A minibinder against a Dinothrombium tinctorium PH and SEC7 domain protein

The surface this binder covers is largely helical, with a few loop residues, and lies toward the N-terminal end of the target sequence. That sequence comes from PH and SEC7 domain-containing protein 1-like isoform X3 of Dinothrombium tinctorium, and may be just one domain of it.

Target: MLFTTVQNVLYMTDAESTKILANKLYNLNGFKKLDVANLLARKGRYWQMVAAEFFKNFDFSNESLDAALRKVFELIGNIDGVEDAKLLLKRFGLRYRQCNRTFISAIVVSKLTVKLMALNNNLHGKQVDHKVSCDEFIECVAGLNDGDDFAPDILKELYESIRKQPLYLKW

Starting binder, 74 residues: SKEELLKEKEKALEEFIKQVKEFIKEFKKKGGKIPKEELNKFLLKKLKEAPLPEVLVVFIEQNADEIIKEMKKN

Structure prediction before any mutation:
């Protein structure tokens, strides 16, 4: 019964409810992809906990950042409608860094992720006059690795991956 | 205490339900049907004002139509 369910939810601790909600979001159990993306982007400690539990379902070990992003976007879809997409990507970056300790910090991961999203939107946007070249992309992210450059071969691979295929489906 | 916090949550839920039911009743008293959009708008407004757990807020948001149907039953 609906009101019995409401009462059961009322008595859950945050530790219990964040885990349950995260699993429902991961399985799209009662939620559309856009709902998942928007909820994972909500401000506040509760939603930080939900997002942390949600991303535990992913193991990004030894995956390139573009591959990891594609896994997430396969589940949550297009993020163009997400009010705070940067917060969502920051929370992704925390998990990615946990799985790939070779990055200095989650902040570096998050900054690079934001640049990859900008590149994706430039290369696959409908009303973009100038498509960024690989050299322009490399120059754009110079020093982003906490004052140092990323390996150029890694950046070239990221560029070509995104050029050949968008990070997420637009529909 | 833990028991006092639970009681406050229960009271907040009861007050939320009461406010929504009173809104529905007042509109019916005037002989009109409340537009679904206005009822959903009122529900969501009161939901934001209620000191309810975040997970319950999400549940009510996701099941708004069903909750409204249950509240309209006498």
């Amino acid at each position: 019964m609906l009101f019995t369910t409401v009462q059961n939810v009322l008595y859950m601790t945050d530790a219990e409810s964040t885990k349950i909600l995260a699993n429902k979001l991961y399985n799209l159990n009662g939620f559309k992809k856009l709902d998942v993306a928007n909820l994972l982007a909500r401000k506040g400690r509760y939603w930080q906990m939900v997002a942390a539990e949600f991303f535990k379902n992913f193991d990004f070990s030894n995956e390139s950042l573009d591959a990891a992003l594609r896994k997430v976007f396969e589940l949550i879809g297009n993020i163009d409608g997400v009010e705070d997409a940067k917060l969502l990507l920051k929370r992704f970056g925390l998990r990615y860094r946990q799985c790939n300790r070779t990055f200095i910090s989650a902040i570096v991961v998050s900054k690079l992720t934001v640049k990859l999203m900008a590149l994706n939107n430039n290369l696959h946007g409908k009303q973009v006059d100038h498509k960024v070249s690989c050299d322009e992309f490399i120059e754009c992210v110079a020093g982003l690795n906490d004052g140092d450059d990323f390996a150029p071969d890694i950046l070239k691979e990221l560029y070509e991956s995104i050029r050949k295929q968008p990070l997420y489906l637009k529909w | 205490s833990k028991e006092e916090l639970l009681k406050e949550k229960e009271k907040a839920l009861e007050e939320f339900i009461k406010q929504v039911k009173e809104f529905i009743k007042e509109f019916k008293k005037k002989g009109g049907k409340i537009p679904k959009e206005e009822l959903n708008k009122f529900l969501l407004k009161k939901l934001k004002e209620a000191p309810l757990p975040e997970v319950l807020v999400v549940f009510i948001e996701q099941n708004a139509d069903e909750i409204i149907k249950e509240m309209k039953k006498n």

All structures and binding outcomes here are computational estimates, and none has been measured. The starting binder cannot be placed reliably on the target. Each trial makes its swaps in the parent, meaning the best design so far.

Trial 1. Modeling suggests that, with I67M and M71L, the binder gains affinity. It now has a defined position, with Met67 and Leu71 of its fourth helix both against target Phe3. Flexible methionine and branched leucine plausibly fit around that ring better than the old pair, though the credit cannot be divided. This design becomes the parent.

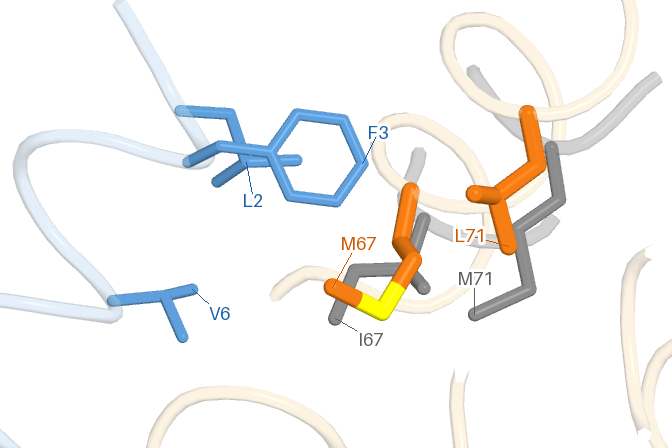
I67M and M71L near target Leu2, Phe3 and Val6, with old side chains gray, new ones orange and target residues blue. The close-ups each come from a single predicted structure, whose polar contacts are dashed; only those that persist from model to model count as bonds in the text.

Trial 2. After K9R and L56V, predicted binding is stronger. In the binder's first helix, Arg9 keeps the lysine's contact with target Leu10 and adds hydrogen bonds to the backbone of Leu10 and Met12, a natural job for a guanidinium group. In the third helix, the shorter Val56 lets go of target Val6 but holds Val9 and Leu10, while binder Phe59 shifts from target Leu2 and Val6 toward Val9 and Lys24. Both swaps carry forward.

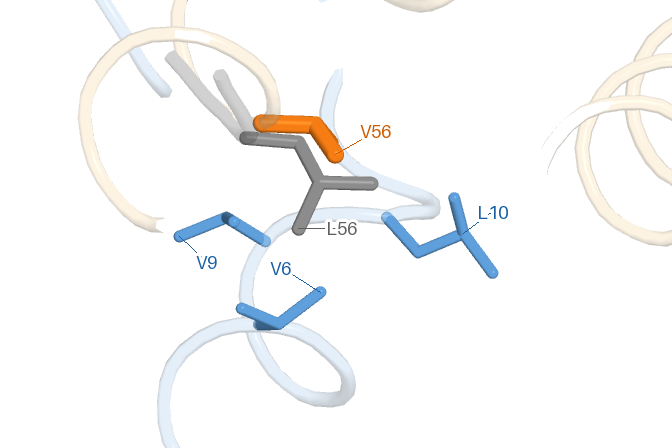
L56V with target Val6, Val9 and Leu10.

Trial 3. For L13R, E66A and E70G, expected affinity is severely compromised, and the model can no longer place the binder. In the parent, Leu13 rests on target Val6, Glu70 lies against target Phe3, and Glu66 has no consistent partner. Arginine brings a charge to a greasy spot, and glycine removes a side chain while loosening the fourth helix, so either could be responsible. The parent stays.

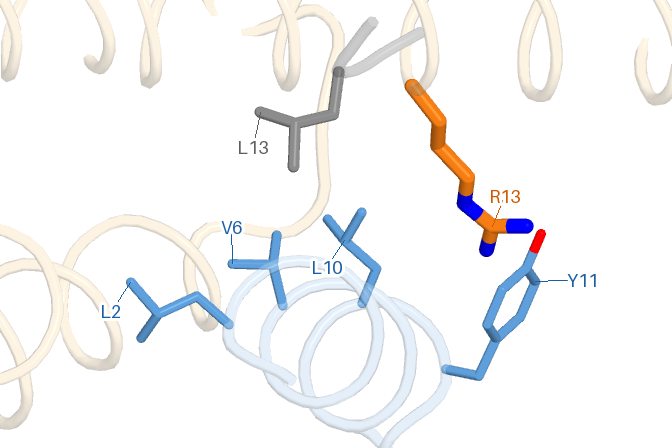
L13R with target Leu2, Val6, Leu10 and Tyr11.

Trial 4. Under R9K, Q62L and M67I, modelled binding is far worse, with no dependable binding position. Two swaps undo earlier changes, at the residues meeting target Leu10 and Phe3. The third replaces binder Gln62, which touches target Phe31 and hydrogen-bonds to the Gly30 backbone, a bond leucine's side chain cannot make. None is kept.

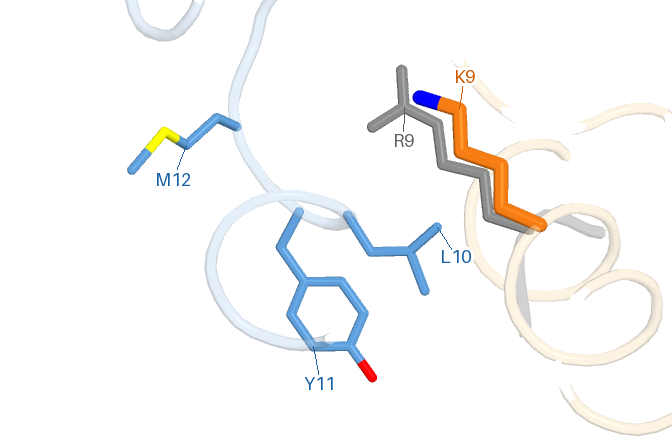
R9K with target Leu10, Tyr11 and Met12.

Trial 5. Modeling suggests that, with E10D, V55L and V56I, the binder loses much of its affinity, and its placement becomes uncertain. Binder Glu10 lies against target Tyr11 and hydrogen-bonds to it, and aspartate may be too short to do the same. Binder Val55 meets target Val9 and Ser17, while Val56 meets Val9 and Leu10, so enlarging both could crowd this patch. The parent is unchanged.

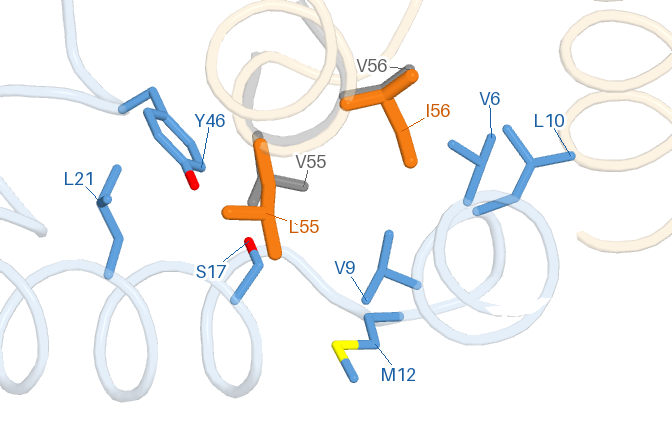
V55L and V56I with target Val6, Val9, Leu10, Ser17 and neighbors.

Trial 6. After V55G and N74Q, predicted binding is much weaker, and no clear complex emerges. Glycine gives up the valine's contacts with target Val9 and Ser17, whereas Asn74, the binder's last residue, has no regular contact to lose. That casts suspicion on position 55, at least in this parent, without proving anything. The pair is dropped.

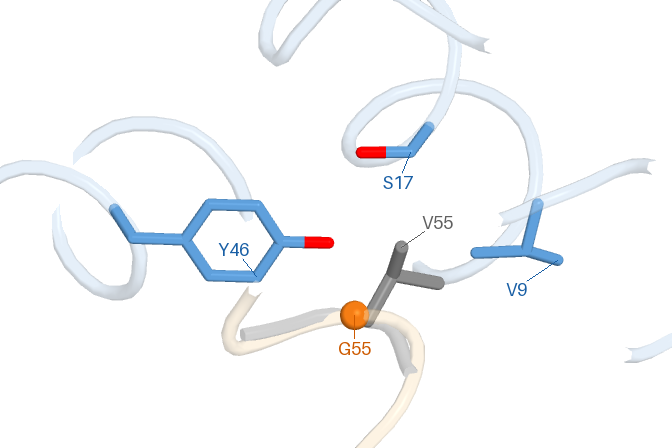
V55G with target Val9, Ser17 and Tyr46.

Trial 7. For R9A, E10D and E66F, expected affinity is badly compromised, leaving the binder's position unresolved. Alanine cannot supply Arg9's hydrogen bonds to the target backbone, and aspartate again shortens the side chain reaching target Tyr11. The first helix's polar attachment probably suffers, though the new phenylalanine at 66 may also contribute. The parent stands.

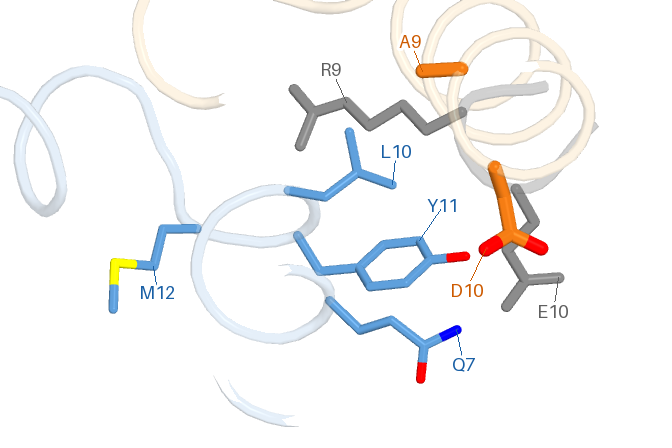
E10D and R9A with target Gln7, Leu10, Tyr11 and Met12.

Trial 8. Under I17R, E61A and E66A, modelled binding is far worse, and the binder finds no convincing seat. Of the three original residues, only Glu61 has a consistent partner, forming a salt bridge with target Arg42. Losing it is one likely cost, and a charge in place of Ile17 might also disturb the binder's own fold. All three swaps are discarded.

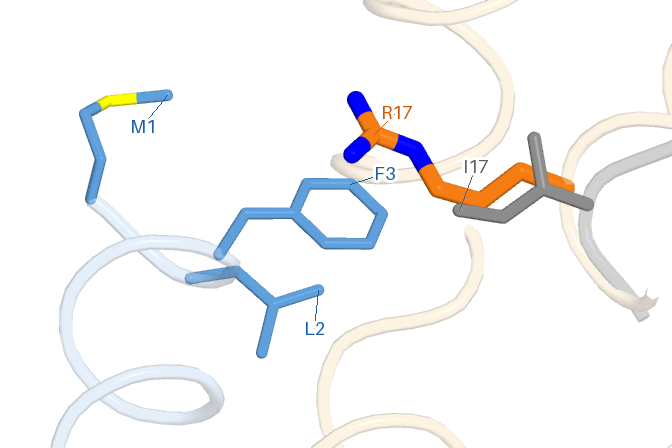
I17R with target Met1, Leu2 and Phe3.

Trial 9. Modeling suggests that, with E54S, N63F and E70K, the binder loses a great deal of affinity and cannot be positioned with confidence. Serine offers less surface than binder Glu54 lays against target Tyr46, and lysine reverses the charge of Glu70 beside target Phe3. Asn63, in a binder loop, has no stable contact here. The causes cannot be separated, and the parent remains.

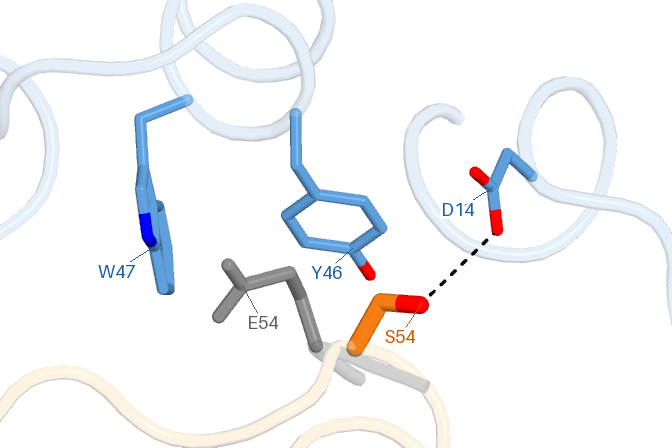
E54S with target Asp14, Tyr46 and Trp47.

Trial 10. After Q62K, A64P and N74Q, predicted binding is stronger. Lys62 trades the glutamine's hydrogen bond to target Gly30 for a salt bridge with Asp35, and its long chain runs along Phe31 and Leu39. This seems to outweigh the nearby positive charge of target Arg42. Pro64 stays off the target, and Gln74 only grazes target Phe3. Elsewhere, binder Glu54 gains a hydrogen bond to target Trp47, and Glu66 and Glu70 gain bonds to the target Leu2 backbone. This is the new parent.

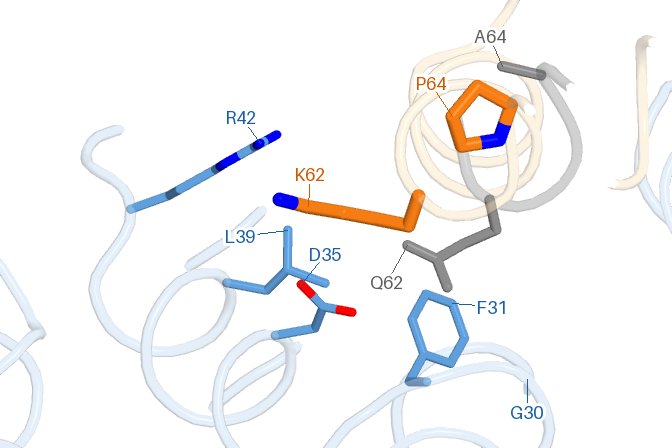
Q62K and A64P with target Gly30, Phe31, Asp35, Leu39 and Arg42.

Trial 11. For R9E, V56L and K62R, expected affinity is heavily compromised, with no trustworthy complex. Glutamate cannot donate Arg9's hydrogen bonds to the target backbone. Arginine keeps the charge at 62 but may fit less well between target Asp35 and Arg42. Leucine at 56 was compatible with a defined interface in trial 1, making it a weaker suspect. The parent is retained.

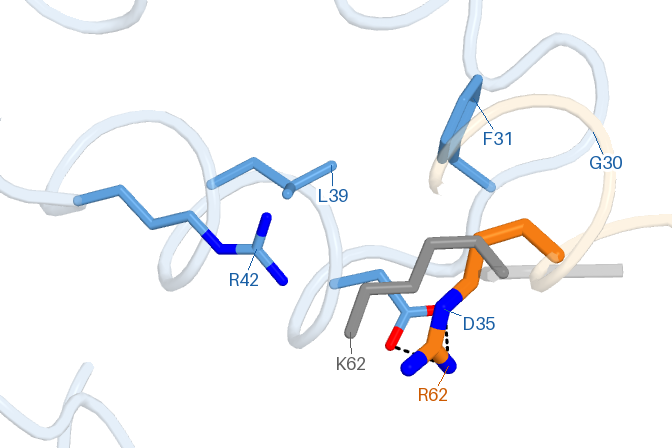
K62R with target Gly30, Phe31, Asp35, Leu39 and Arg42.

Trial 12. Under E54I, E61R and E70N, modelled binding is worse, though the binder stays in place. Ile54 still touches target Tyr46 and Trp47 but cannot hydrogen-bond to the tryptophan. Arg61 turns the salt bridge with target Arg42 into a meeting of like charges. Asn70 touches target Leu2 but loses the glutamate's bonds to the Leu2 and Phe3 backbone. Each swap sacrifices a polar interaction, which probably explains the decline, and none carries forward.

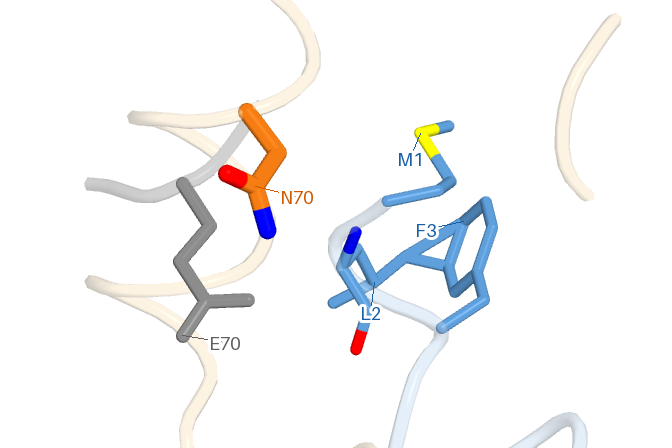
E70N with target Met1, Leu2 and Phe3.

Trial 13. Modeling suggests that, with P53S, F59Y and E61R, the binder loses affinity sharply and has no settled position. Binder Phe59 sits among target Thr5, Val9, Leu21, Lys24 and Phe31, where an added hydroxyl may be hard to accommodate. Arg61 again gives up the bridge to target Arg42. Pro53 only brushes target Leu10, though it may help shape its own loop. The parent holds.

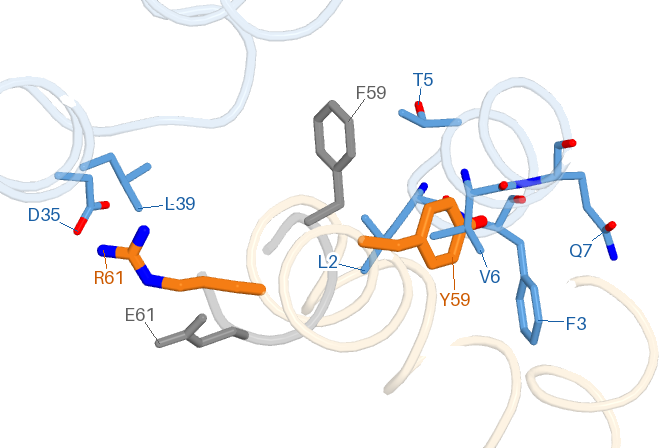
F59Y and E61R, laid onto the parent's pose, with target Leu2, Thr5, Val6, Asp35 and neighbors.

Trial 14. After L13F, V55G and K72E, predicted binding is stronger. Phe13 keeps the leucine's contacts with target Val6 and Leu10 and extends to Phe3, so the larger ring appears to fill this hydrophobic patch better. Gly55 gives up target Val9 and Ser17, but its backbone hydrogen-bonds to target Tyr46. Position 72 stays clear of the target. Both V55G and N74Q from trial 6 are now present, so their effect evidently depends on the surrounding sequence. All three swaps join the parent.

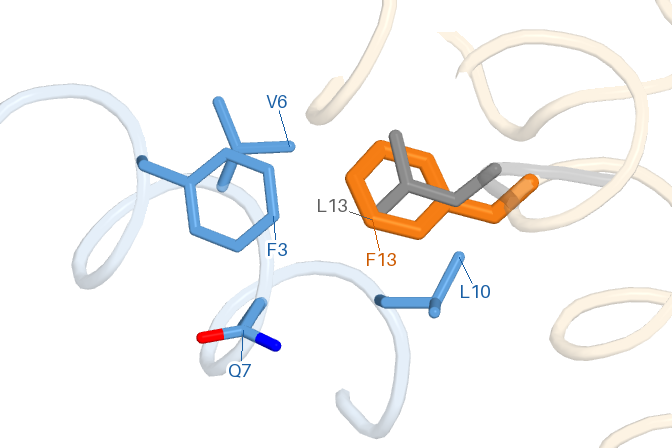
L13F with target Phe3, Val6, Gln7 and Leu10.

Trial 15. For I34P, G55H and F59L, expected affinity is greatly compromised. His55 exchanges the bond to target Tyr46 for contacts with Val9, Met12 and Ser17, including new hydrogen bonds. However, Leu59 touches only target Leu2, Thr5 and Val6, abandoning Val9, Leu21, Lys24 and Phe31, and binder Val56 and Val58 lose target Val9 and Leu21, respectively. The third helix seems to sit less well despite the histidine's gains. Pro34 lies in a loop off the interface. The parent stays.

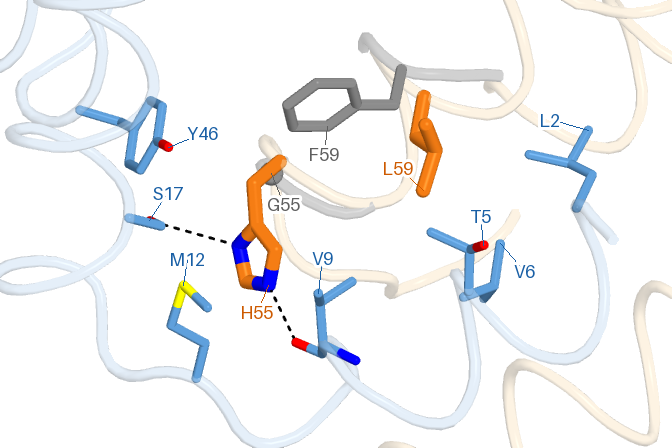
F59L and G55H with target Leu2, Thr5, Val6, Val9, Met12, Ser17 and Tyr46.

Trial 16. Under G55L, F59W and L71V, modelled binding is far worse. Leu55 reaches target Val9, Ser17 and Leu21, but Trp59 keeps only target Leu2 of the phenylalanine's many partners, and the shorter Val71 loses target Phe3. Binder Val58 again leaves target Leu21. Tryptophan may be too large for the site, or Leu55 may push the helix aside. Nothing is kept.

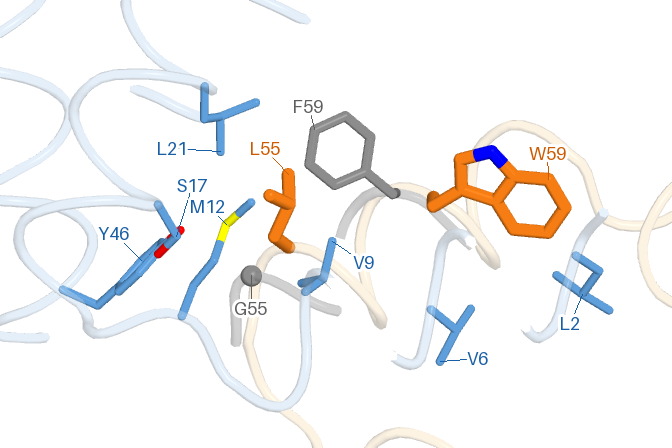
F59W and G55L with target Leu2, Val6, Val9, Ser17, Leu21 and neighbors.

Trial 17. Modeling suggests that, with E8I, P51K and K69E, the binder gains affinity. None of these positions consistently touches the target, before or after. Binder Phe13 picks up target Gln7 and Glu54 regains contact with the Trp47 side chain, while the hydrogen bonds from Arg9 to target Leu10 and from Gly55 to target Tyr46 disappear. The contacts do not explain the gain. These swaps are kept.

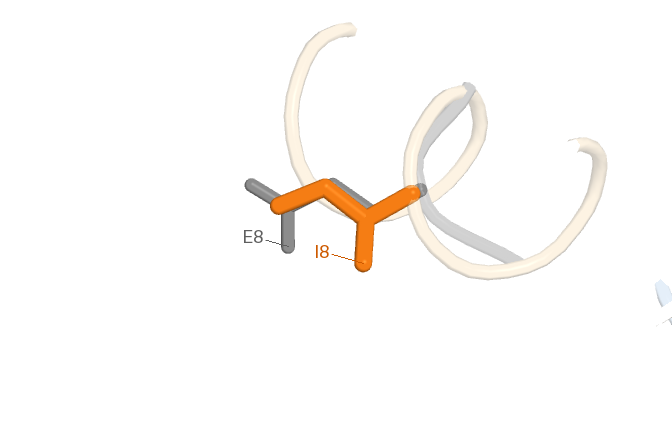
E8I, with no target residue close enough to be drawn.

The trial 17 design is the best overall, with a confidently modelled interface and far better predicted binding than the start.

Final binder: SKEELLKIREKAFEEFIKQVKEFIKEFKKKGGKIPKEELNKFLLKKLKEAKLPEGVVVFIEKNPDEMIEELEKQ

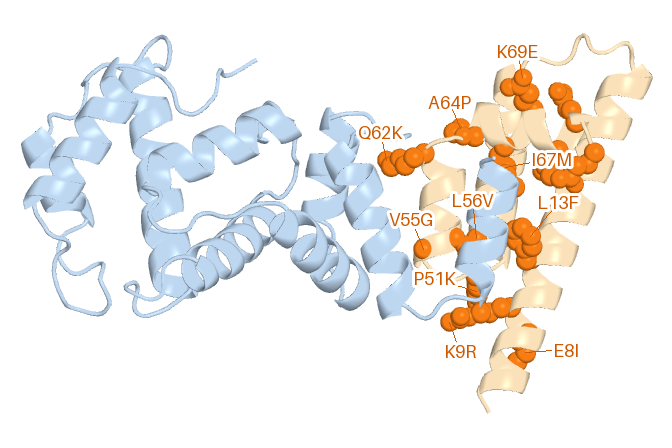
The final complex, with the target pale blue, the binder pale orange and side chains that differ from the start as orange spheres.

For this target, the predictions favor a hydrophobic center with polar attachments around it, although every trial combines swaps and so single-position preferences are inferences. Binder Phe59 spans target Leu2, Thr5, Val9, Leu21, Lys24 and Phe31, flanked by compact aliphatic residues at 56, 58 and 60. Phe13 covers target Phe3, Val6 and Leu10, and Met67 and Leu71 close around target Phe3.

At the edges, the favored binder residues have long polar side chains: Arg9 against target Leu10, Glu10 for Tyr11, Glu54 for Trp47, Glu61 for Arg42, Lys62 for Asp35, and Glu70 for the backbone of the target's first residues.

The predictions argue against tyrosine, leucine or tryptophan at binder position 59, anything larger than valine at 55, arginine at 13, and a positive charge at 61 facing target Arg42. Designs that replace Arg9 or shorten the glutamates at 10, 54, 61 or 70 also fare worse in the models.